Nanobody variants against a carrier domain-containing protein

The target was a carrier domain-containing protein, and the sequence used here may be just one domain of it.

Target sequence: MASDRDELINQLTEFIQERLLAEPDAQGIAPDTPLLEWGILTSINTAQLLTFIRDELGTNIPPTELTGTNFQNLDSITDLLLSLRTPAH

The binder was a nanobody (VHH) of 116 residues, starting from this sequence: QLQLVESGGGLVQAGGSMRLSCAASGTIGDYAVGWHRQAPGKQRELVAKILIPFIDYDDSVKGRFTISRDNTKNTVYLQMNSLKVEDTAVYYCAAYRPRPGEEEYWGQGTQVTVSS

Folding the sequences together gives this model.
């Protein structure tokens, strides 16, 4: 496996495309796709994403990390998850 | 058409606290709501934004200001603690959708003056 980052991005992409977007437009999502700006993440499907991250990826995101900056795209979400798995003090 | 009315501004001494309210004429729904401020001679700047569940703050106010939303009252609050003279500005409430080109709604503003 090339990296944990690549694996997380693949898992998140698959989840969003297959389970949140029933029929995405002819375009898939990329790591830099603006999930909030394009309305791909809404308050309802964000709850589903957070449940997936907790239950299937094993990460609890603290409420203080629920920011638009952290959730703007898959790159930022992945960076957050990696930081939570190996937090610096 | 959404109308926004700010209240709660006034004069406060440095180190003090103040709470601003932004009451909406209807449901806020999926709008992002932000507090902006404009000090004399400066450009208007975003201070805090809430798009449930996401909250963002400008670095200059982190740890001192708290934005919150009460959907039962269609009201967004800005709790301002440890106020500094530099926080003196007109504070505006704005509601907008996160997508480009969507309509924005702005309040008329409320003055906050912090004296030393």
């Amino acid at each position: 496996m090339a990296s944990d980052r690549d694996e997380l991005i693949n898992q998140l992409t698959e989840f969003i495309q297959e389970r949140l977007l029933a029929e995405p437009d002819a375009q898939g999502i990329a790591p830099d796709t603006p999930l909030l700006e394009w309305g791909i993440l809404t308050s309802i499907n964000t709850a589903q994403l957070l449940t997936f991250i907790r239950d299937e990826l094993g990460t609890n995101i603290p409420p203080t990390e629920l920011t638009g900056t952290n959730f703007q795209n898959l790159d930022s979400i992945t960076d957050l998850l990696l930081s939570l798995r190996t937090p610096a003090h | 058409q959404l109308q926004l009315v700010e209240s709660g501004g006034g004069l406060v001494q440095a180190g003090g606290s103040m709470r601003l309210s932004c009451a909406a004429s209807g449901t806020i729904g999926d709008y992002a709501v932000g507090w902006h401020r404009q000090a004399p001679g400066k450009q208007r700047e975003l201070v805090a934004k809430i798009l449930i569940p996401f909250i963002d703050y400008d670095d200059s106010v982190k740890g001192r200001f708290t934005i919150s939303r009460d959907n039962t009252k269609n009201t967004v609050y800005l709790q301002m603690n440890s106020l500094k003279v530099e926080d003196t500005a007109v504070y505006y409430c704005a509601a907008y959708r996160p997508r480009p080109g969507e309509e924005e709604y702005w309040g008329q503003g409320t003055q906050v003056t912090v004296s030393s």

Residues are numbered sequentially along each chain, with no antibody numbering scheme. The site on the target combined helix and loop residues, mainly from the stretches Leu36 to Thr46 and Leu66 to Phe71. It offered hydrophobic side chains, several threonines and exposed backbone.

The starting nanobody engaged it through CDR2. Binder Pro53 rested on target Thr46, while binder Phe54 sat among target Leu36, Thr46, Leu66, Thr67 and Phe71. Binder Ile55 made a backbone-to-backbone hydrogen bond with target Leu66, and binder Asp56 met the segment from Thr67 to Thr69.

All structures and binding effects below are model predictions, and experiments might show something different. Each mutant was made from, and compared with, the best design so far, called the template.

1. The paired edits P53R and R99Y gave a predicted loss. In the template, binder Pro53 lay against target Thr46, and Arg99 in CDR3 only grazed target Glu37, Trp38 and Gly39. The mutant could not be placed reliably on the target, so there were no new contacts to read, and neither edit could be blamed alone. Both were dropped.

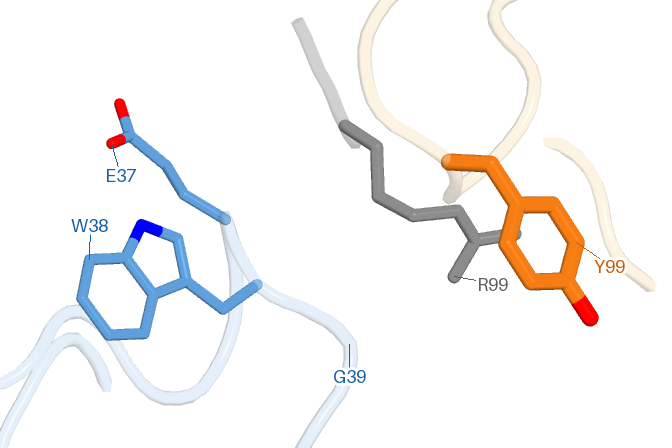
R99Y near target Glu37, Trp38 and Gly39, with the mutant laid onto the template's pose, the old side chain in gray, the new one in orange and target residues in blue. Here and below, any dashes link polar atoms that lie close in one sampled model; a bond that most other predictions lack is treated as absent in the text.

2. With D56S, computed binding went down. Binder Asp56 had packed against target Thr67 and hydrogen-bonded to the backbone of Gly68 and Thr69, as well as to the Thr69 side chain. The serine mutant had no dependable pose. A shorter, uncharged side chain probably could not sustain that network, and the template kept its aspartate.

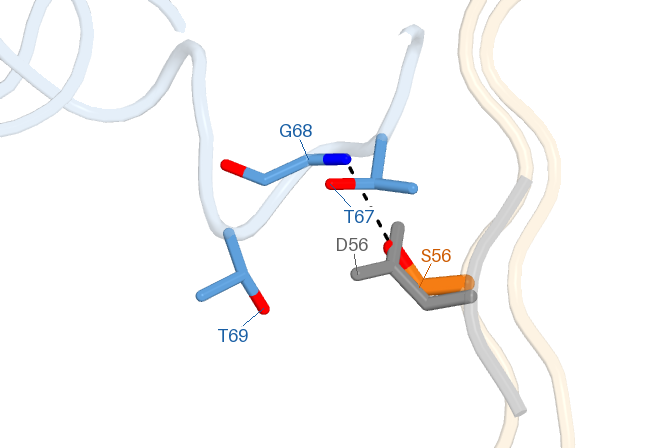
D56S beside target Thr67, Gly68 and Thr69.

3. P53I produced a large predicted gain. Binder Ile53 packed against target Thr46, as the proline had, but its neighbours picked up contacts: Leu51 with target Leu36, and Ile52 with target Thr42 and Ser43. Replacing the rigid proline with a branched hydrophobic residue may have let CDR2 settle more fully onto the site. This mutant became the template.

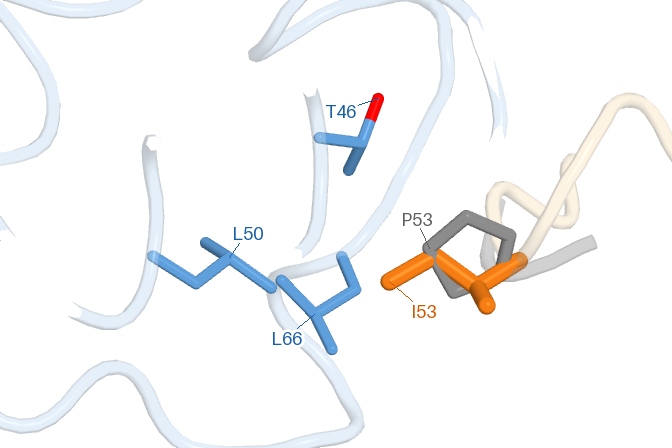
P53I with target Thr46, Leu50 and Leu66.

4. A mutant carrying I52D and R99S ranked far lower. Binder Ile52 had nestled against target Thr42, Ser43 and Thr46, whereas aspartate only brushed Thr42 and Ser43. In CDR3, Ser99 lacked the backbone hydrogen bond that Arg99 had made to target Glu37, and the one between binder Pro98 and target Gly39 also disappeared. Both loops lost contacts, so the cost could not be assigned to one edit, and neither was kept.

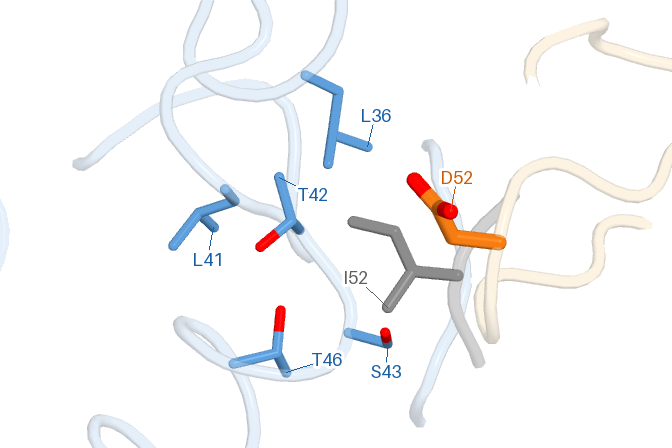
I52D among target Leu36, Leu41, Thr42, Ser43 and Thr46.

5. Predicted affinity was much lower with I52Y. The tyrosine gave up the isoleucine's packing on target Thr42, Ser43 and Thr46 and made only glancing contact with Leu36. The pose shifted, and packing was lost between binder Asp56 and target Gly68, and between binder Pro98 and target Glu37. The ring seemed too bulky for this spot, and Ile52 stayed.

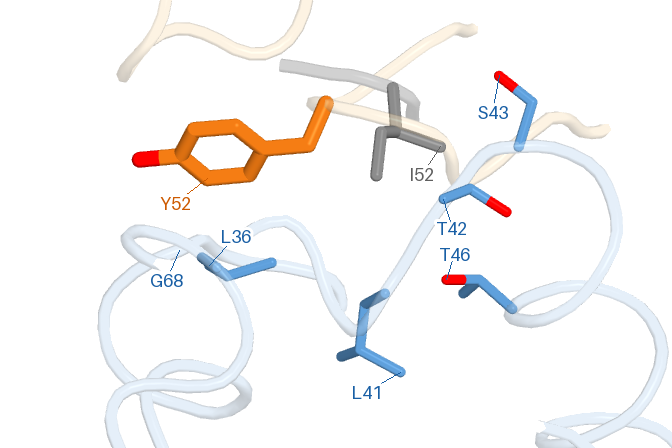
I52Y with target Leu36, Leu41, Thr42, Ser43, Thr46 and Gly68.

6. Combining I52G with R97L led to a large predicted loss, and no trustworthy pose emerged. Glycine removed the side chain that had covered target Thr42, Ser43 and Thr46, while binder Arg97 had held no lasting contact with the target. That made I52G the likelier cause, although this mutant did not separate the edits. The template was unchanged.

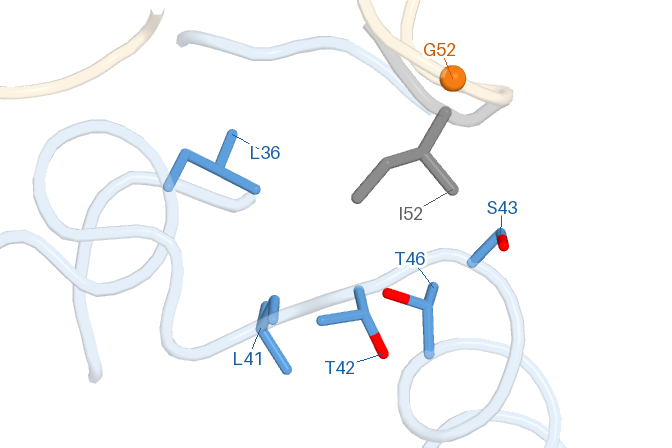
I52G near target Leu36, Leu41, Thr42, Ser43 and Thr46.

7. I53F sent computed binding sharply down. Binder Ile53 had fitted against target Thr46, but with phenylalanine the nanobody's position became uncertain. Both side chains are hydrophobic, so the likely problem was shape: a broad, flat ring may not fit the space that suited isoleucine. The edit was set aside.

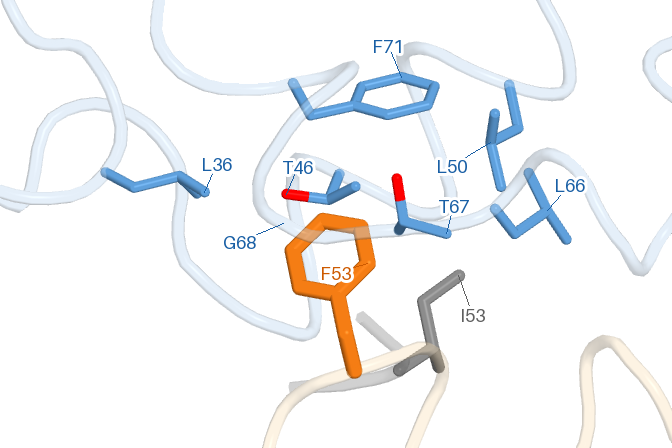
I53F with target residues including Thr46, Leu50, Leu66 and Phe71.

8. L51Y left predicted affinity about the same. Like leucine, binder Tyr51 leaned on target Leu36. It also added a hydrogen bond to the backbone of target Leu41, and binder Ile53 gained packing with target Leu66. The extra contacts brought no clear benefit, perhaps because a hydroxyl must give up bonds to water to form one at an interface. The template retained Leu51.

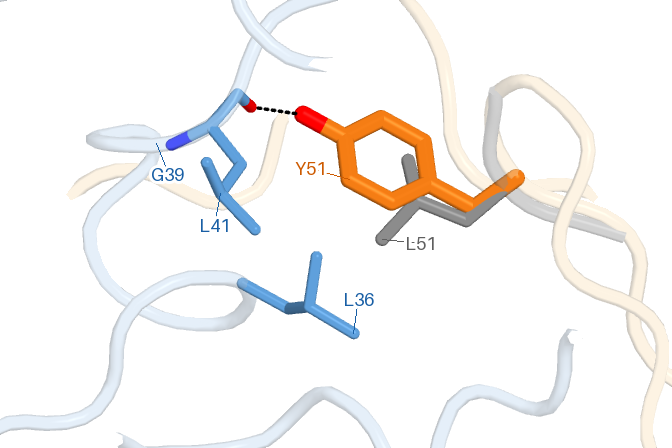
L51Y beside target Leu36, Gly39 and Leu41.

9. The I53A mutant ranked far below the template and was not carried forward. It had no reliable pose, and alanine's methyl group was probably too small to replace isoleucine against target Thr46. Simply removing the original proline therefore did not appear to be enough. Taken with the phenylalanine result, this suggested a narrow range of acceptable size and shape at binder position 53.

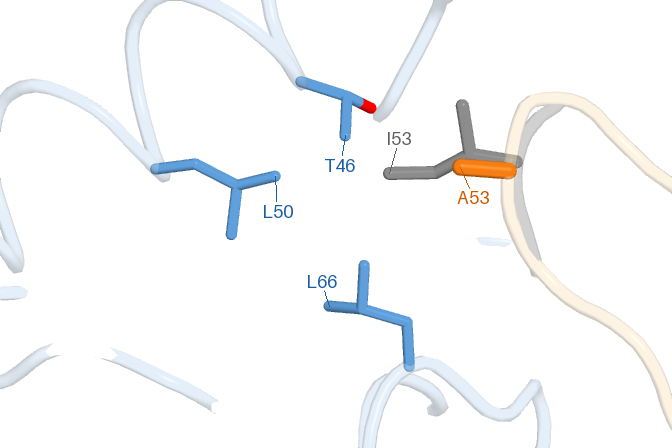
I53A with target Thr46, Leu50 and Leu66.

10. L51T caused a large predicted loss. Binder Leu51 had packed against target Leu36, and the threonine mutant could not be positioned with any certainty. Since tyrosine had been tolerated, the position seemed to need a sizeable nonpolar surface, which the small, polar threonine lacks. Leucine remained.

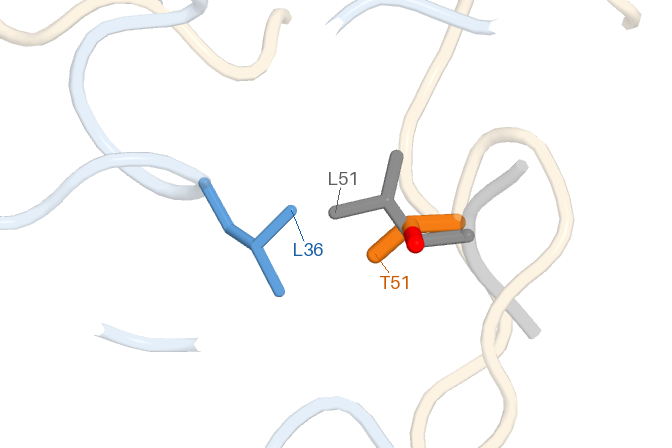
L51T next to target Leu36.

11. After the edit I52S, computed binding fell steeply. Binder Ile52 had lain across target Thr42, Ser43 and Thr46, and serine left no convincing pose. A hydroxyl might look like a natural partner for those residues, but they also have carbon surfaces, which isoleucine presumably covered better. The template again kept Ile52.

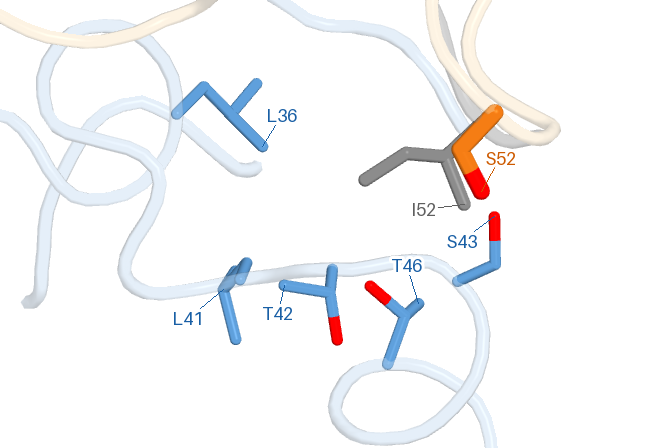
I52S among target Leu36, Leu41, Thr42, Ser43 and Thr46.

12. Together, Y96R and R97L gave a predicted gain. Neither of these CDR3 positions had been in steady contact with the target. In the mutant, binder Arg96 formed a salt bridge with target Glu37, while Leu97 still made no lasting contact. The new charge pair was a plausible explanation, but neither edit was tested alone, so the credit belonged to the pair. Both entered the template.

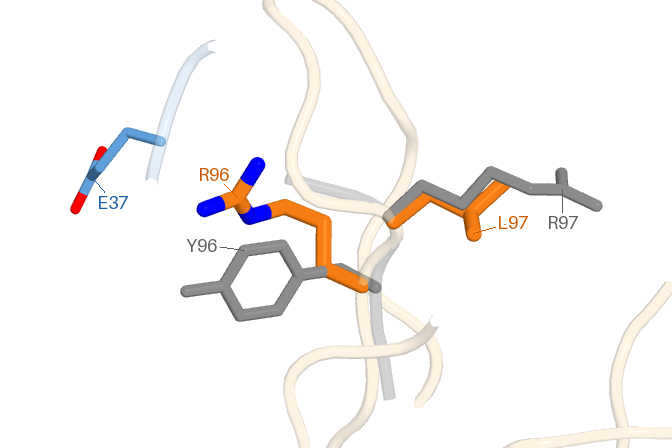
Y96R and R97L with target Glu37.

13. E102G ranked higher and was carried forward into the template. Binder position 102, in CDR3, had no persistent contact with the target as either glutamate or glycine, so the contacts did not explain the result. Removing a negative charge might help against an acidic target, or glycine might ease the loop's conformation, but both ideas were conjecture.

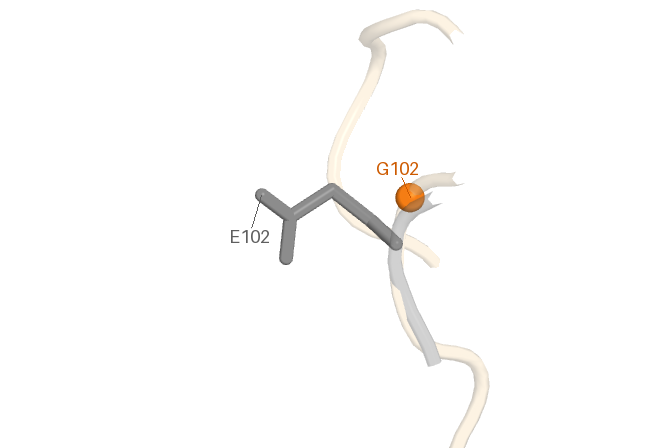
E102G, with no target residue close enough to be drawn.

14. With L51I, computed binding was essentially unchanged. Binder Ile51 preserved the packing on target Leu36, and neighbouring Ile52 gained a contact with target Leu41. Isoleucine branches near the backbone just as threonine does, so the earlier loss with threonine more likely reflected size or polarity than branching. The template stayed as it was.

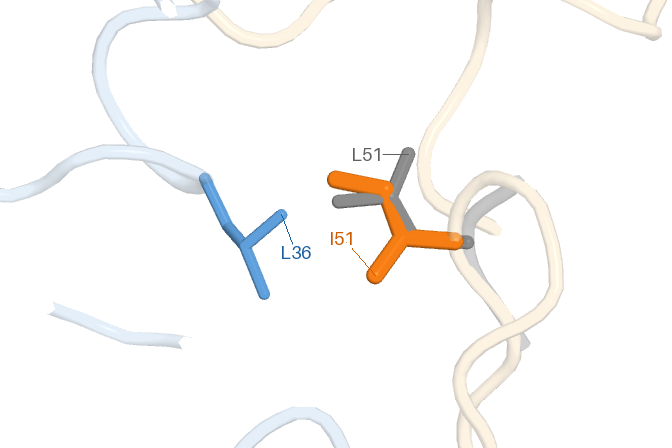
L51I next to target Leu36.

15. D56W made predicted affinity far lower. Binder Asp56 had packed against target Thr67 and Gly68 and hydrogen-bonded to Gly68 and Thr69, whereas tryptophan merely skimmed Thr69. Binder Ile53 also lost its packing on target Thr46, and binder Ile55 lost its backbone hydrogen bond to target Leu66. The large ring probably pushed this part of CDR2 away, and the edit was dropped.

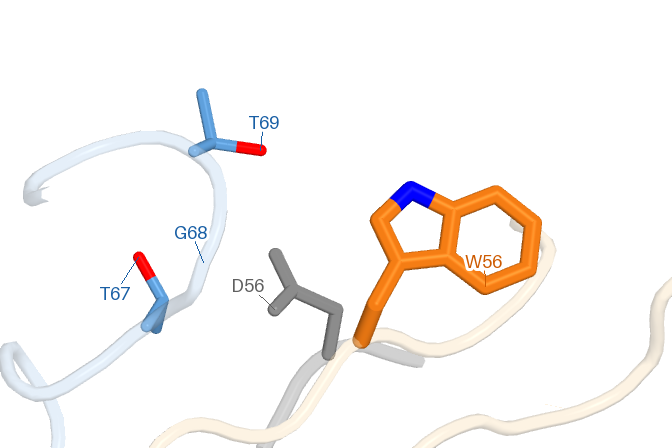
D56W beside target Thr67, Gly68 and Thr69.

16. The D56N mutant ranked far lower than the template. Binder Asn56 kept the hydrogen bonds to the backbone of target Gly68 and Thr69 and to the Thr69 side chain. It still packed on Gly68, though no longer on Thr67. So small a change in contacts hardly explained so large a loss. The negative charge may have mattered, since a carboxylate generally accepts stronger hydrogen bonds from backbone NH groups and hydroxyls than a neutral amide does. Aspartate was retained.

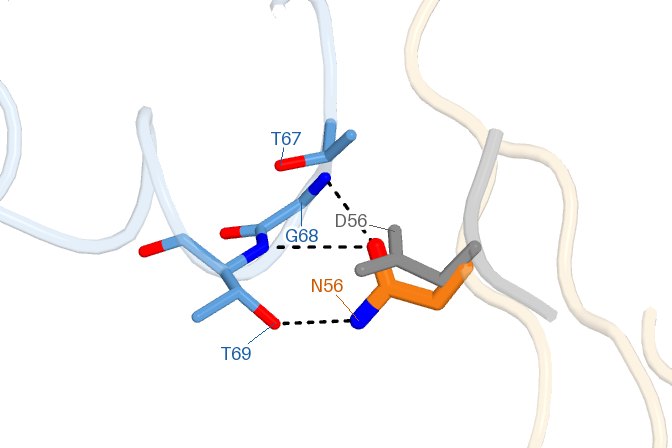
D56N beside target Thr67, Gly68 and Thr69.

The best design overall was mutant 13, which carried P53I, Y96R, R97L and E102G. It ranked far higher than the start, and its interface was predicted with confidence.

Final sequence: QLQLVESGGGLVQAGGSMRLSCAASGTIGDYAVGWHRQAPGKQRELVAKILIIFIDYDDSVKGRFTISRDNTKNTVYLQMNSLKVEDTAVYYCAARLPRPGGEEYWGQGTQVTVSS

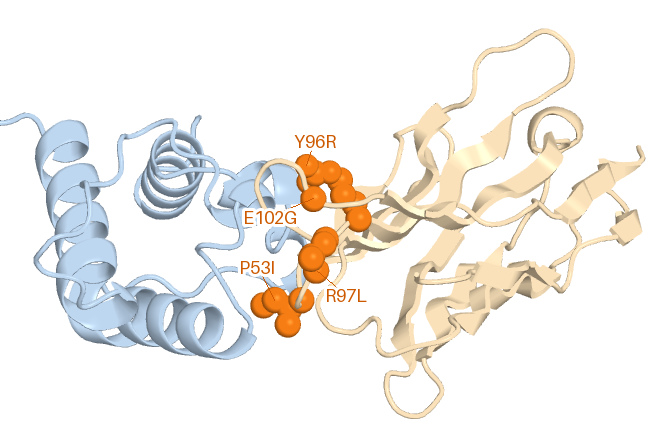
The whole final complex, with the target in pale blue, the binder in pale orange and the side chains that differ from the start as orange spheres.

For this target, the predictions favored an interface carried by binder positions 51 to 56 of CDR2, a hydrophobic run ending in an acid. Position 51 needed enough nonpolar surface to meet target Leu36, and leucine, isoleucine and tyrosine served about equally. Isoleucine was the best residue tried at position 52, against target Thr42, Ser43 and Thr46, and at position 53, against target Thr46 and Leu66. Position 56 favored aspartate, facing target Thr67 to Thr69. Binder Phe54 packed broadly across the site and Ile55 bonded to the backbone of target Leu66, but neither was varied, so their preferences remained untested.

CDR3 supplied the rest of the final interface, with backbone hydrogen bonds from binder Pro98 to target Gly39 and from binder Arg99 to target Glu37, and with binder Pro100 resting on target Trp38. The predictions also favored Arg96 together with Leu97, and Gly102, in this loop. None of these was among the final design's steady contacts, so the salt bridge seen in mutant 12 was not a firm requirement.

The choices to avoid, according to the predictions, were threonine at binder position 51, small, polar or bulky aromatic residues at 52, proline, alanine or phenylalanine at 53, and neutral replacements for Asp56, even one as similar in shape as asparagine.